Designing a minibinder against a Sphingomonadales toxin

The surface that the binder covered on this Sphingomonadales toxin ran from a strand near the start of the target chain across a pair of helices, mixing acidic side chains with hydrophobic ones. All structures and binding outcomes here came from a predictive model, and none was measured.

Target sequence: MSGYELSPAAERDLEDIWDYTFETWSREQANSYIGDLIAMFGRIADSPLLGVDVSYLRDGYRKQRCGAHLIFYKIAATHVAIIRILHARRDVEAVL

Starting binder, 86 residues: FFAELAERAYRNARSVVEAAIARAAESGSSSEERNRLISALRRLIERFQEVKRKQENGELSDREAEKEFLRLAFSLQRLASELARQ

The two are predicted to dock like this:
Amino acid sequence: MSGYELSPAAERDLEDIWDYTFETWSREQANSYIGDLIAMFGRIADSPLLGVDVSYLRDGYRKQRCGAHLIFYKIAATHVAIIRILHARRDVEAVL
Amino acid sequence: FFAELAERAYRNARSVVEAAIARAAESGSSSEERNRLISALRRLIERFQEVKRKQENGELSDREAEKEFLRLAFSLQRLASELARQ
């Protein structure tokens, strides 16, 4: 049991990251980086308070850094909801 | 890499669909939401099999197949979890 679910937007974010990394570096590096993100989803599910509380941006949101990206999530009743995966230098307020 | 992730999600989705059908038969009730989720999952399950076949046949490049598997892995997981909560 994973304990987390990706929103459709987070699924698309992950796909976009794969495309960018694949085009910029290599398939092996892209797979490794995506693997790191997926492993972090599992860590968040195991310890939901791992990320920093960012309720000031959106009520109930937390964020966790992984590599060059920030994972935005909420703690739901039965799982952790992964909402967005955004590049750390992006204006996250505008895209949340 | 993503083929294995998608395979695990696919197997879980099949199990959840079978359990949901069994529960409906036991209760004798019908639910539009449950039926919609079952139909959606069946389509994704078929798509998984199609992507595997096309990759093996050379109809999809490895890059194209990996992208499809990544998409399928998390869509299957999400919908299966939704169905399990019905």

The binder met the target mainly through its third helix, with help from F1 and F2 at its N-terminus. Each step applied a set of mutations to the working design, the best one so far, and was judged against it.

Step 1. In F1E/R63K/E66V/L70F, binder F1 had rested on the target's N31, R63 on F22 and E23, and L70 on L14 and W18, while E66 had grazed W18. Within the binder, these changes sharply decreased predicted affinity for the target. No reliable bound arrangement emerged. Crowding by a ring at position 70 or the new charge at position 1 could have contributed, but the mutations could not be separated.

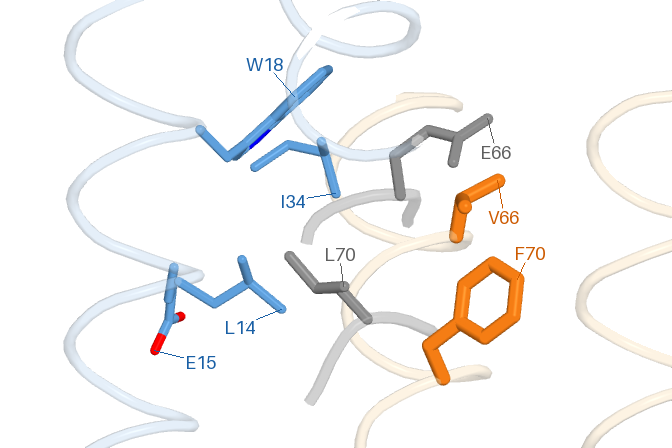
Binder L70F and E66V laid onto the earlier design's pose near target L14, E15, W18 and I34, with old side chains gray, new ones orange and target residues blue. The close-ups each come from a single predicted structure, whose polar contacts are dashed; only those that persist from model to model count as bonds in the text.

Step 2. S29I/D62E altered a binder loop and the third helix, at positions that had made no lasting target contact. The pair was likely an improvement in predicted binding, and it entered the working design. E62 formed a salt bridge with the target's R27, while I29 stayed clear of the interface. Glutamate is one methylene longer than aspartate, which plausibly brought the charge within reach.

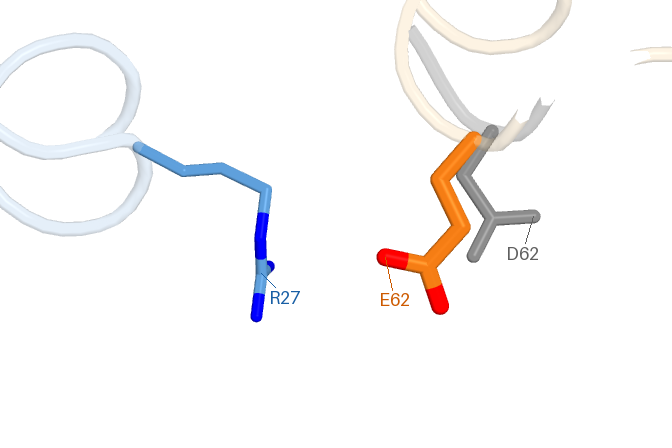
Binder D62E with target R27.

Step 3. R63Y/F74R/R85S replaced binder R63, which had paired with target D19 and E23; F74, which had nestled among target Y4, L6, E11, L14 and I38; and R85, which had paired with target E5. According to the prediction, the variant bound far worse than the working design. It could not be placed with confidence. Removing salt bridges while putting a charge into a largely hydrophobic pocket probably cost too much.

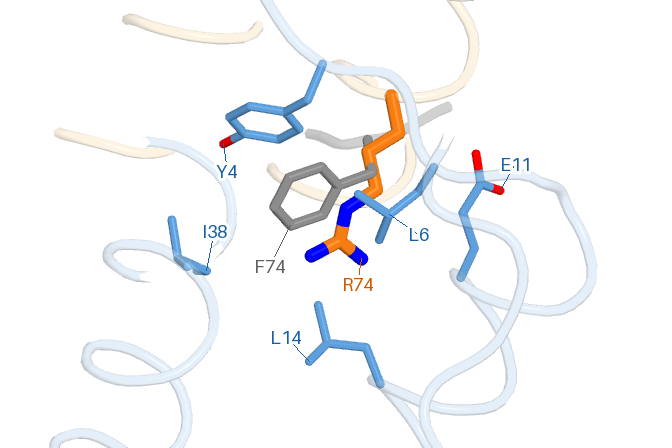
Binder F74R laid onto the earlier design's pose, with target Y4, L6, E11, L14 and I38.

Step 4. In F2M/K67S, binder F2 had lain against the target's W18 and I34, and K67 had bridged to E15 and D19 while touching W18. The change seemed to hurt modelled binding badly, leaving no trustworthy complex. Serine is too short and lacks the charge to replace those salt bridges, although F2M may have shared the blame.

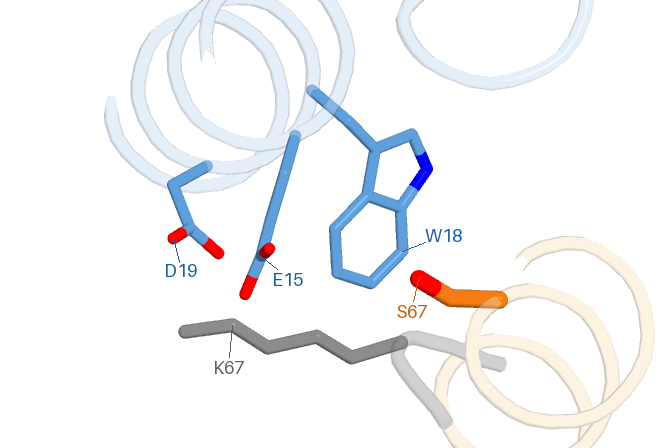
Binder K67S laid onto the earlier design's pose, with target E15, W18 and D19.

Step 5. A24Q/K67R/E82Q changed that same binder lysine, along with A24 and E82, which had no steady hold on the target. These mutations increased predicted affinity, and all were carried forward. R67 kept the salt bridges to target E15 and D19 and the contact with W18, Q82 brushed target E5, and Q24 stayed away. Arginine's broad guanidinium group may have spanned the acids better, and E82Q may have eased repulsion near E5.

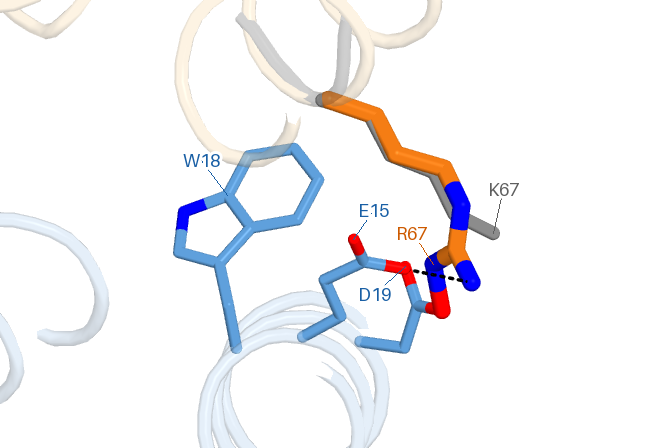
Binder K67R with target E15, W18 and D19.

Step 6. F2T/L44R replaced binder F2, then touching target W18, N31 and I34, and L44, a second-helix residue away from the interface. It was likely a major setback for modelled binding. T2 only skimmed W18 and N31, binder F74 slipped from target Y4 and I38, and binder S75 lost its hydrogen bond to target E11. Either the missing ring or a disturbance of the binder's own packing by R44 could have shifted the interface.

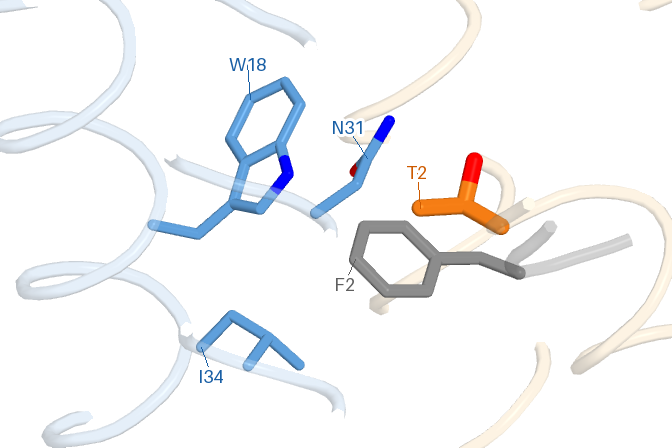
Binder F2T with target W18, N31 and I34.

Step 7. In N12D/R67K/S75R/L76F, binder R67 had paired with target E15 and D19, and S75 had hydrogen-bonded to target E11; N12 and L76 had no regular partners. The variant was predicted to bind far worse than the working design. K67 held only D19, R75 hardly reached E11, and D12 grazed target M1. Lysine had served in earlier designs, so the other mutations probably contributed. Arginine at 75, despite its complementary charge, may have been too long to replace serine's close hydrogen bond.

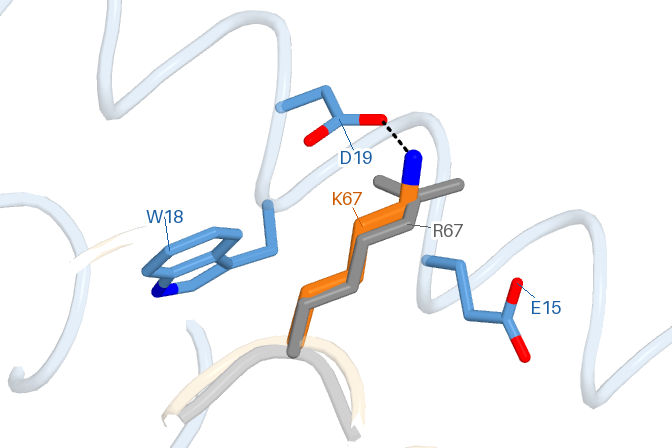
Binder R67K with target E15, W18 and D19.

Step 8. N12H/L70F/A80S changed binder L70, which had leaned on target W18, and N12 and A80, which had no stable target contacts. The change seemed to hurt greatly in the prediction. F70 lay against target L14 and E15 instead, while binder R63, F74 and S75 lost their contacts with target W18, Y4 and E11, respectively. The larger ring may have pushed its neighbours out of register, though it was not tested alone.

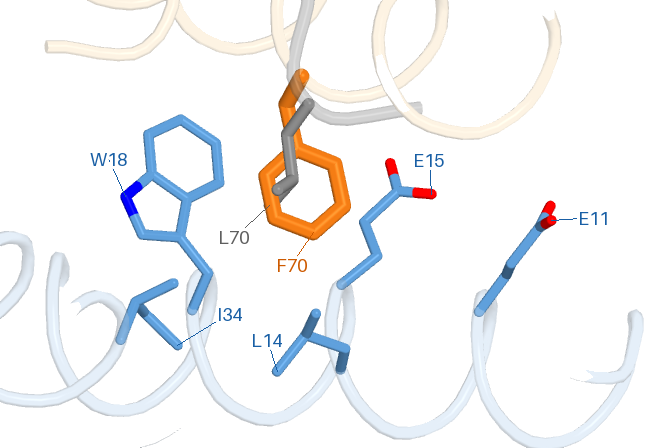
Binder L70F with target E11, L14, E15, W18 and I34.

Step 9. In I29E/E66A/Q77M, binder I29 had been off the interface, E66 had touched target W18, and Q77 had hydrogen-bonded to target S2 and the backbone of Y4. The mutations decreased predicted affinity. A66 still touched W18, and M77 rested on Y4 without the hydrogen bonds. Methionine cannot stand in for an amide as donor and acceptor, which offered the simplest explanation.

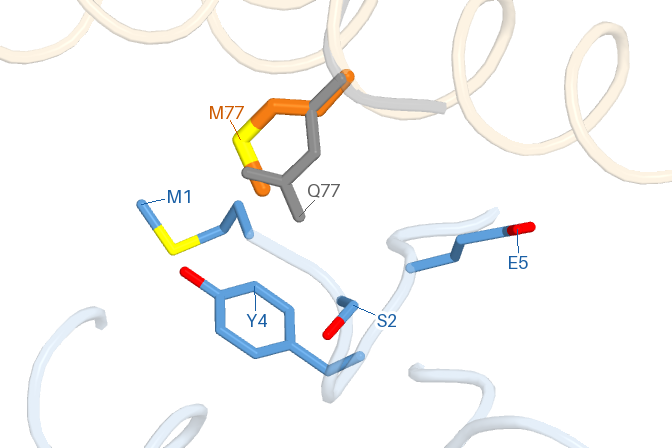
Binder Q77M with target M1, S2, Y4 and E5.

Step 10. R67Y/F74P replaced the binder arginine paired with target E15 and D19 and the phenylalanine seated among target Y4, L6, L14 and I38. This was likely a severe setback for predicted binding, and no dependable pose was found. Tyrosine lacks the positive charge, and proline would be expected both to vacate the pocket and to kink the binder's main contact helix.

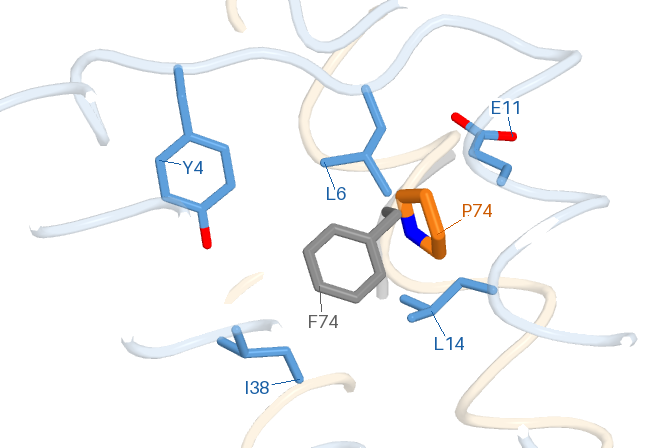
Binder F74P laid onto the earlier design's pose, with target Y4, L6, E11, L14 and I38.

Step 11. In F2T/A65S/E66G/L76M, binder F2 had touched target W18, N31 and I34, and E66 had touched W18; A65 and L76 had no steady partners. According to the prediction, the variant bound better, and it became the working design. T2 stayed on W18, which G66 scarcely touched. Binder F1 gained target I38, E62 gained target F22, and R63 traded packing on W18 for a backbone hydrogen bond with it. Smaller side chains may have let the binder settle differently around the tryptophan. Since F2T was tolerated here, L44R became the likelier culprit in step 6.

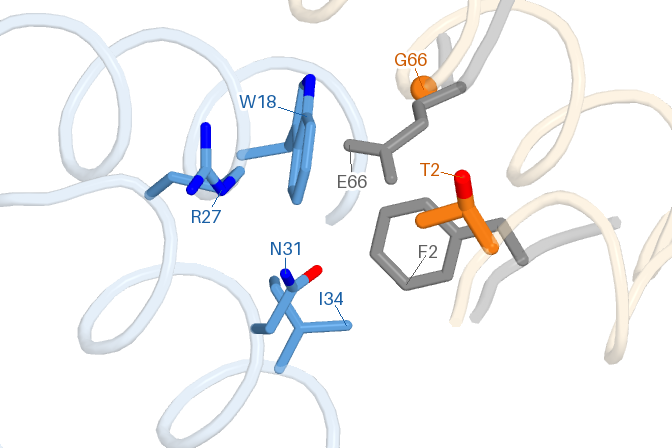
Binder F2T and E66G with target W18, R27, N31 and I34.

Step 12. E46A/Q55K/F74L changed binder E46 and Q55, both away from the interface, and F74, which had contacted target Y4, L6, E11, L14 and I38. The change seemed to hurt computed binding severely. L74 reached only E11 and L14, and binder L70 shifted from target I34 toward L14 and E15. Leucine kept the hydrophobic character but was apparently too small to span the pocket.

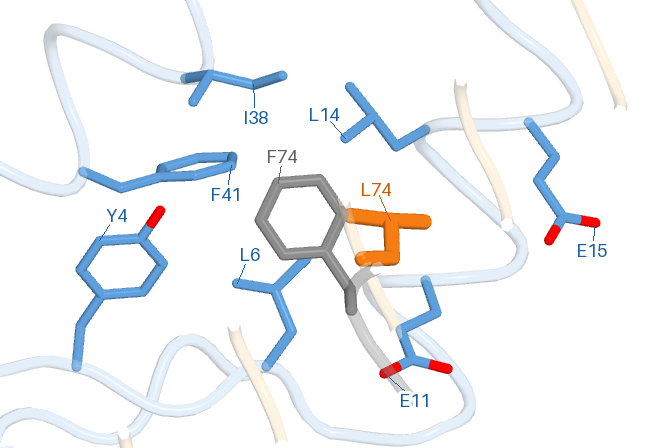
Binder F74L with target Y4, L6, E11, L14 and I38.

Step 13. F74L/S75Q replaced the same binder phenylalanine and the neighbouring serine, which had hydrogen-bonded to target E11. The pair decreased predicted affinity. L74 again missed target Y4, L6 and I38, Q75 barely met E11, and binder Q77 lost its hydrogen bond to target S2. An underfilled pocket and a loosened polar rim were the probable causes. The contacts did not explain why the loss was milder than in step 12.

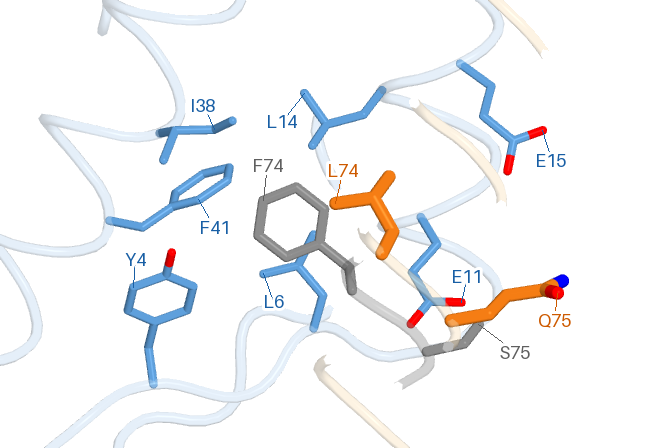
Binder F74L and S75Q with target Y4, L6, E11, L14 and I38.

Step 14. F74L/Q77M altered the binder's pocket residue together with the glutamine bonded to target S2 and the Y4 backbone. It was likely a large setback for modelled binding. L74 touched only target E11 and L14, and M77 merely brushed Y4. Both old residues had held the target's N-terminal strand, so replacing them together presumably weakened the grip there.

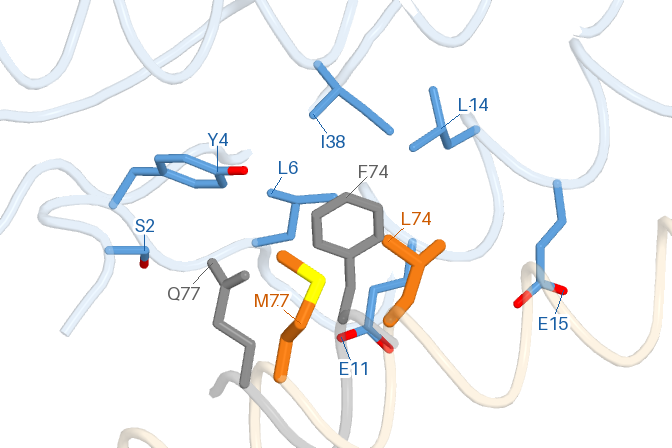
Binder F74L and Q77M with target S2, Y4, L6, L14 and I38.

Step 15. In N12I/E62D/L70F/Q82D, binder E62 had engaged target F22 and R27, L70 had lain on target W18 and I34, Q82 had grazed target E5, and N12 had no lasting contact. The prediction had this variant binding far worse than the working design, with no credible placement. Plausible causes included the shorter reach toward R27, renewed bulk at position 70 and an acid near E5.

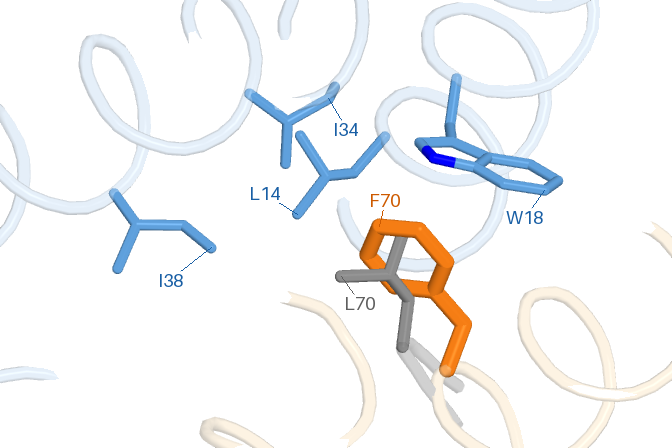
Binder L70F with target L14, W18, I34 and I38.

Step 16. F1Q/N12I/L70Y/R71H changed binder F1, which had covered target I34, G35 and I38; L70, beside target W18 and I34; R71, paired with target E15; and the non-contacting N12. The change seemed to hurt predicted binding heavily, and the pose was uncertain. Glutamine offers less hydrophobic surface and histidine is mostly uncharged, while tyrosine may have crowded position 70, as was suspected of phenylalanine.

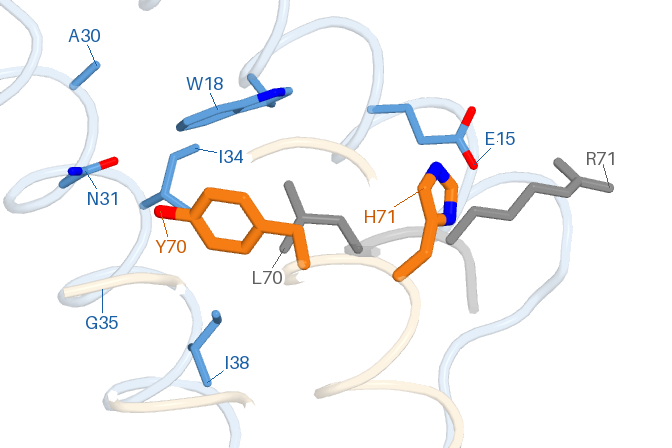
Binder L70Y and R71H with target E15, W18, I34 and I38.

Step 17. I45M/F74L replaced binder I45, off the interface in the second helix, and F74, in the pocket lined by target Y4, L6, L14 and I38. The mutations greatly decreased predicted affinity. L74 lost Y4, L6 and I38, while binder T2 left target W18 and L70 left target I34. F74L was never tried alone, but the same lost contacts and a poorer prediction in every combination pointed to a need for the larger ring.

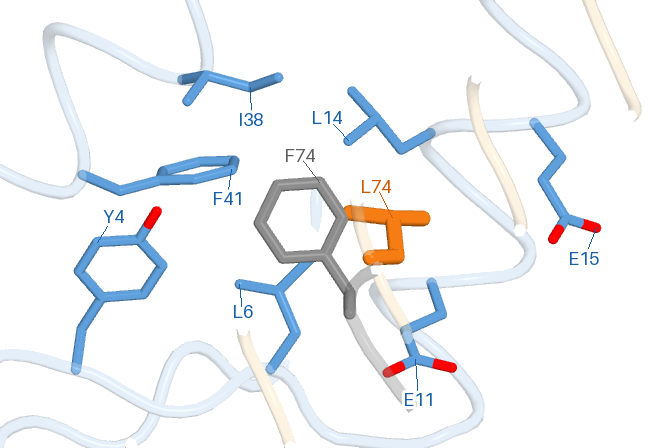
Binder F74L with target Y4, L6, E11, L14 and I38.

The best design overall came from step 11. It carried F2T/A24Q/S29I/D62E/A65S/E66G/K67R/L76M/E82Q, had a confidently modelled interface and was predicted to bind far better than the starting binder.

Final sequence: FTAELAERAYRNARSVVEAAIARQAESGISSEERNRLISALRRLIERFQEVKRKQENGELSERESGREFLRLAFSMQRLASQLARQ

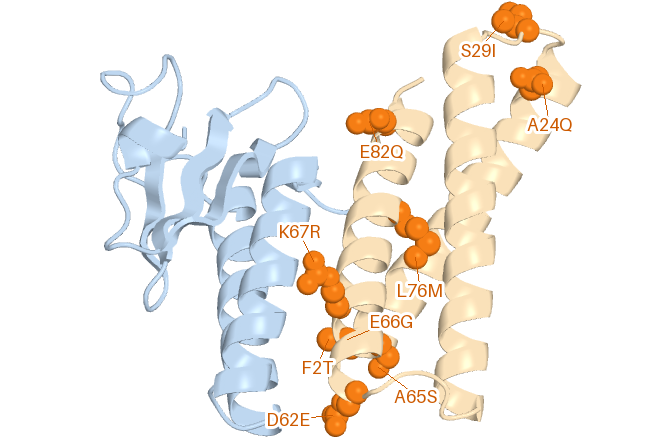
The whole final complex, with the target pale blue, the binder pale orange and the side chains that differ from the start as orange spheres.

The predictions favored a hydrophobic centre on the binder: F74 filling the pocket of target Y4, L6, L14 and I38, a modestly sized L70 against target W18 and I34, and F1 over target I34, G35 and I38. Small residues at binder positions 2 and 66 were accommodated beside the tryptophan.

Around that centre, they favored long, positive side chains facing the target's acids: binder R63 at D19 and E23, R67 at E15, D16 and D19, R71 at E15, R78 at E11 and R85 at E5. The target's R27 suited a glutamate at binder position 62. Neutral hydrogen-bonding residues completed the rim, with binder S75 at target E11 and Q77 at target S2 and the Y4 backbone.

The predictions argued against leucine, arginine or proline at binder position 74, aromatic rings at 70, loss of charge at 67, longer side chains at 75 and methionine at 77. Because mutations always came in groups, these preferences remained inferences, best supported where a pattern recurred, as at positions 70 and 74.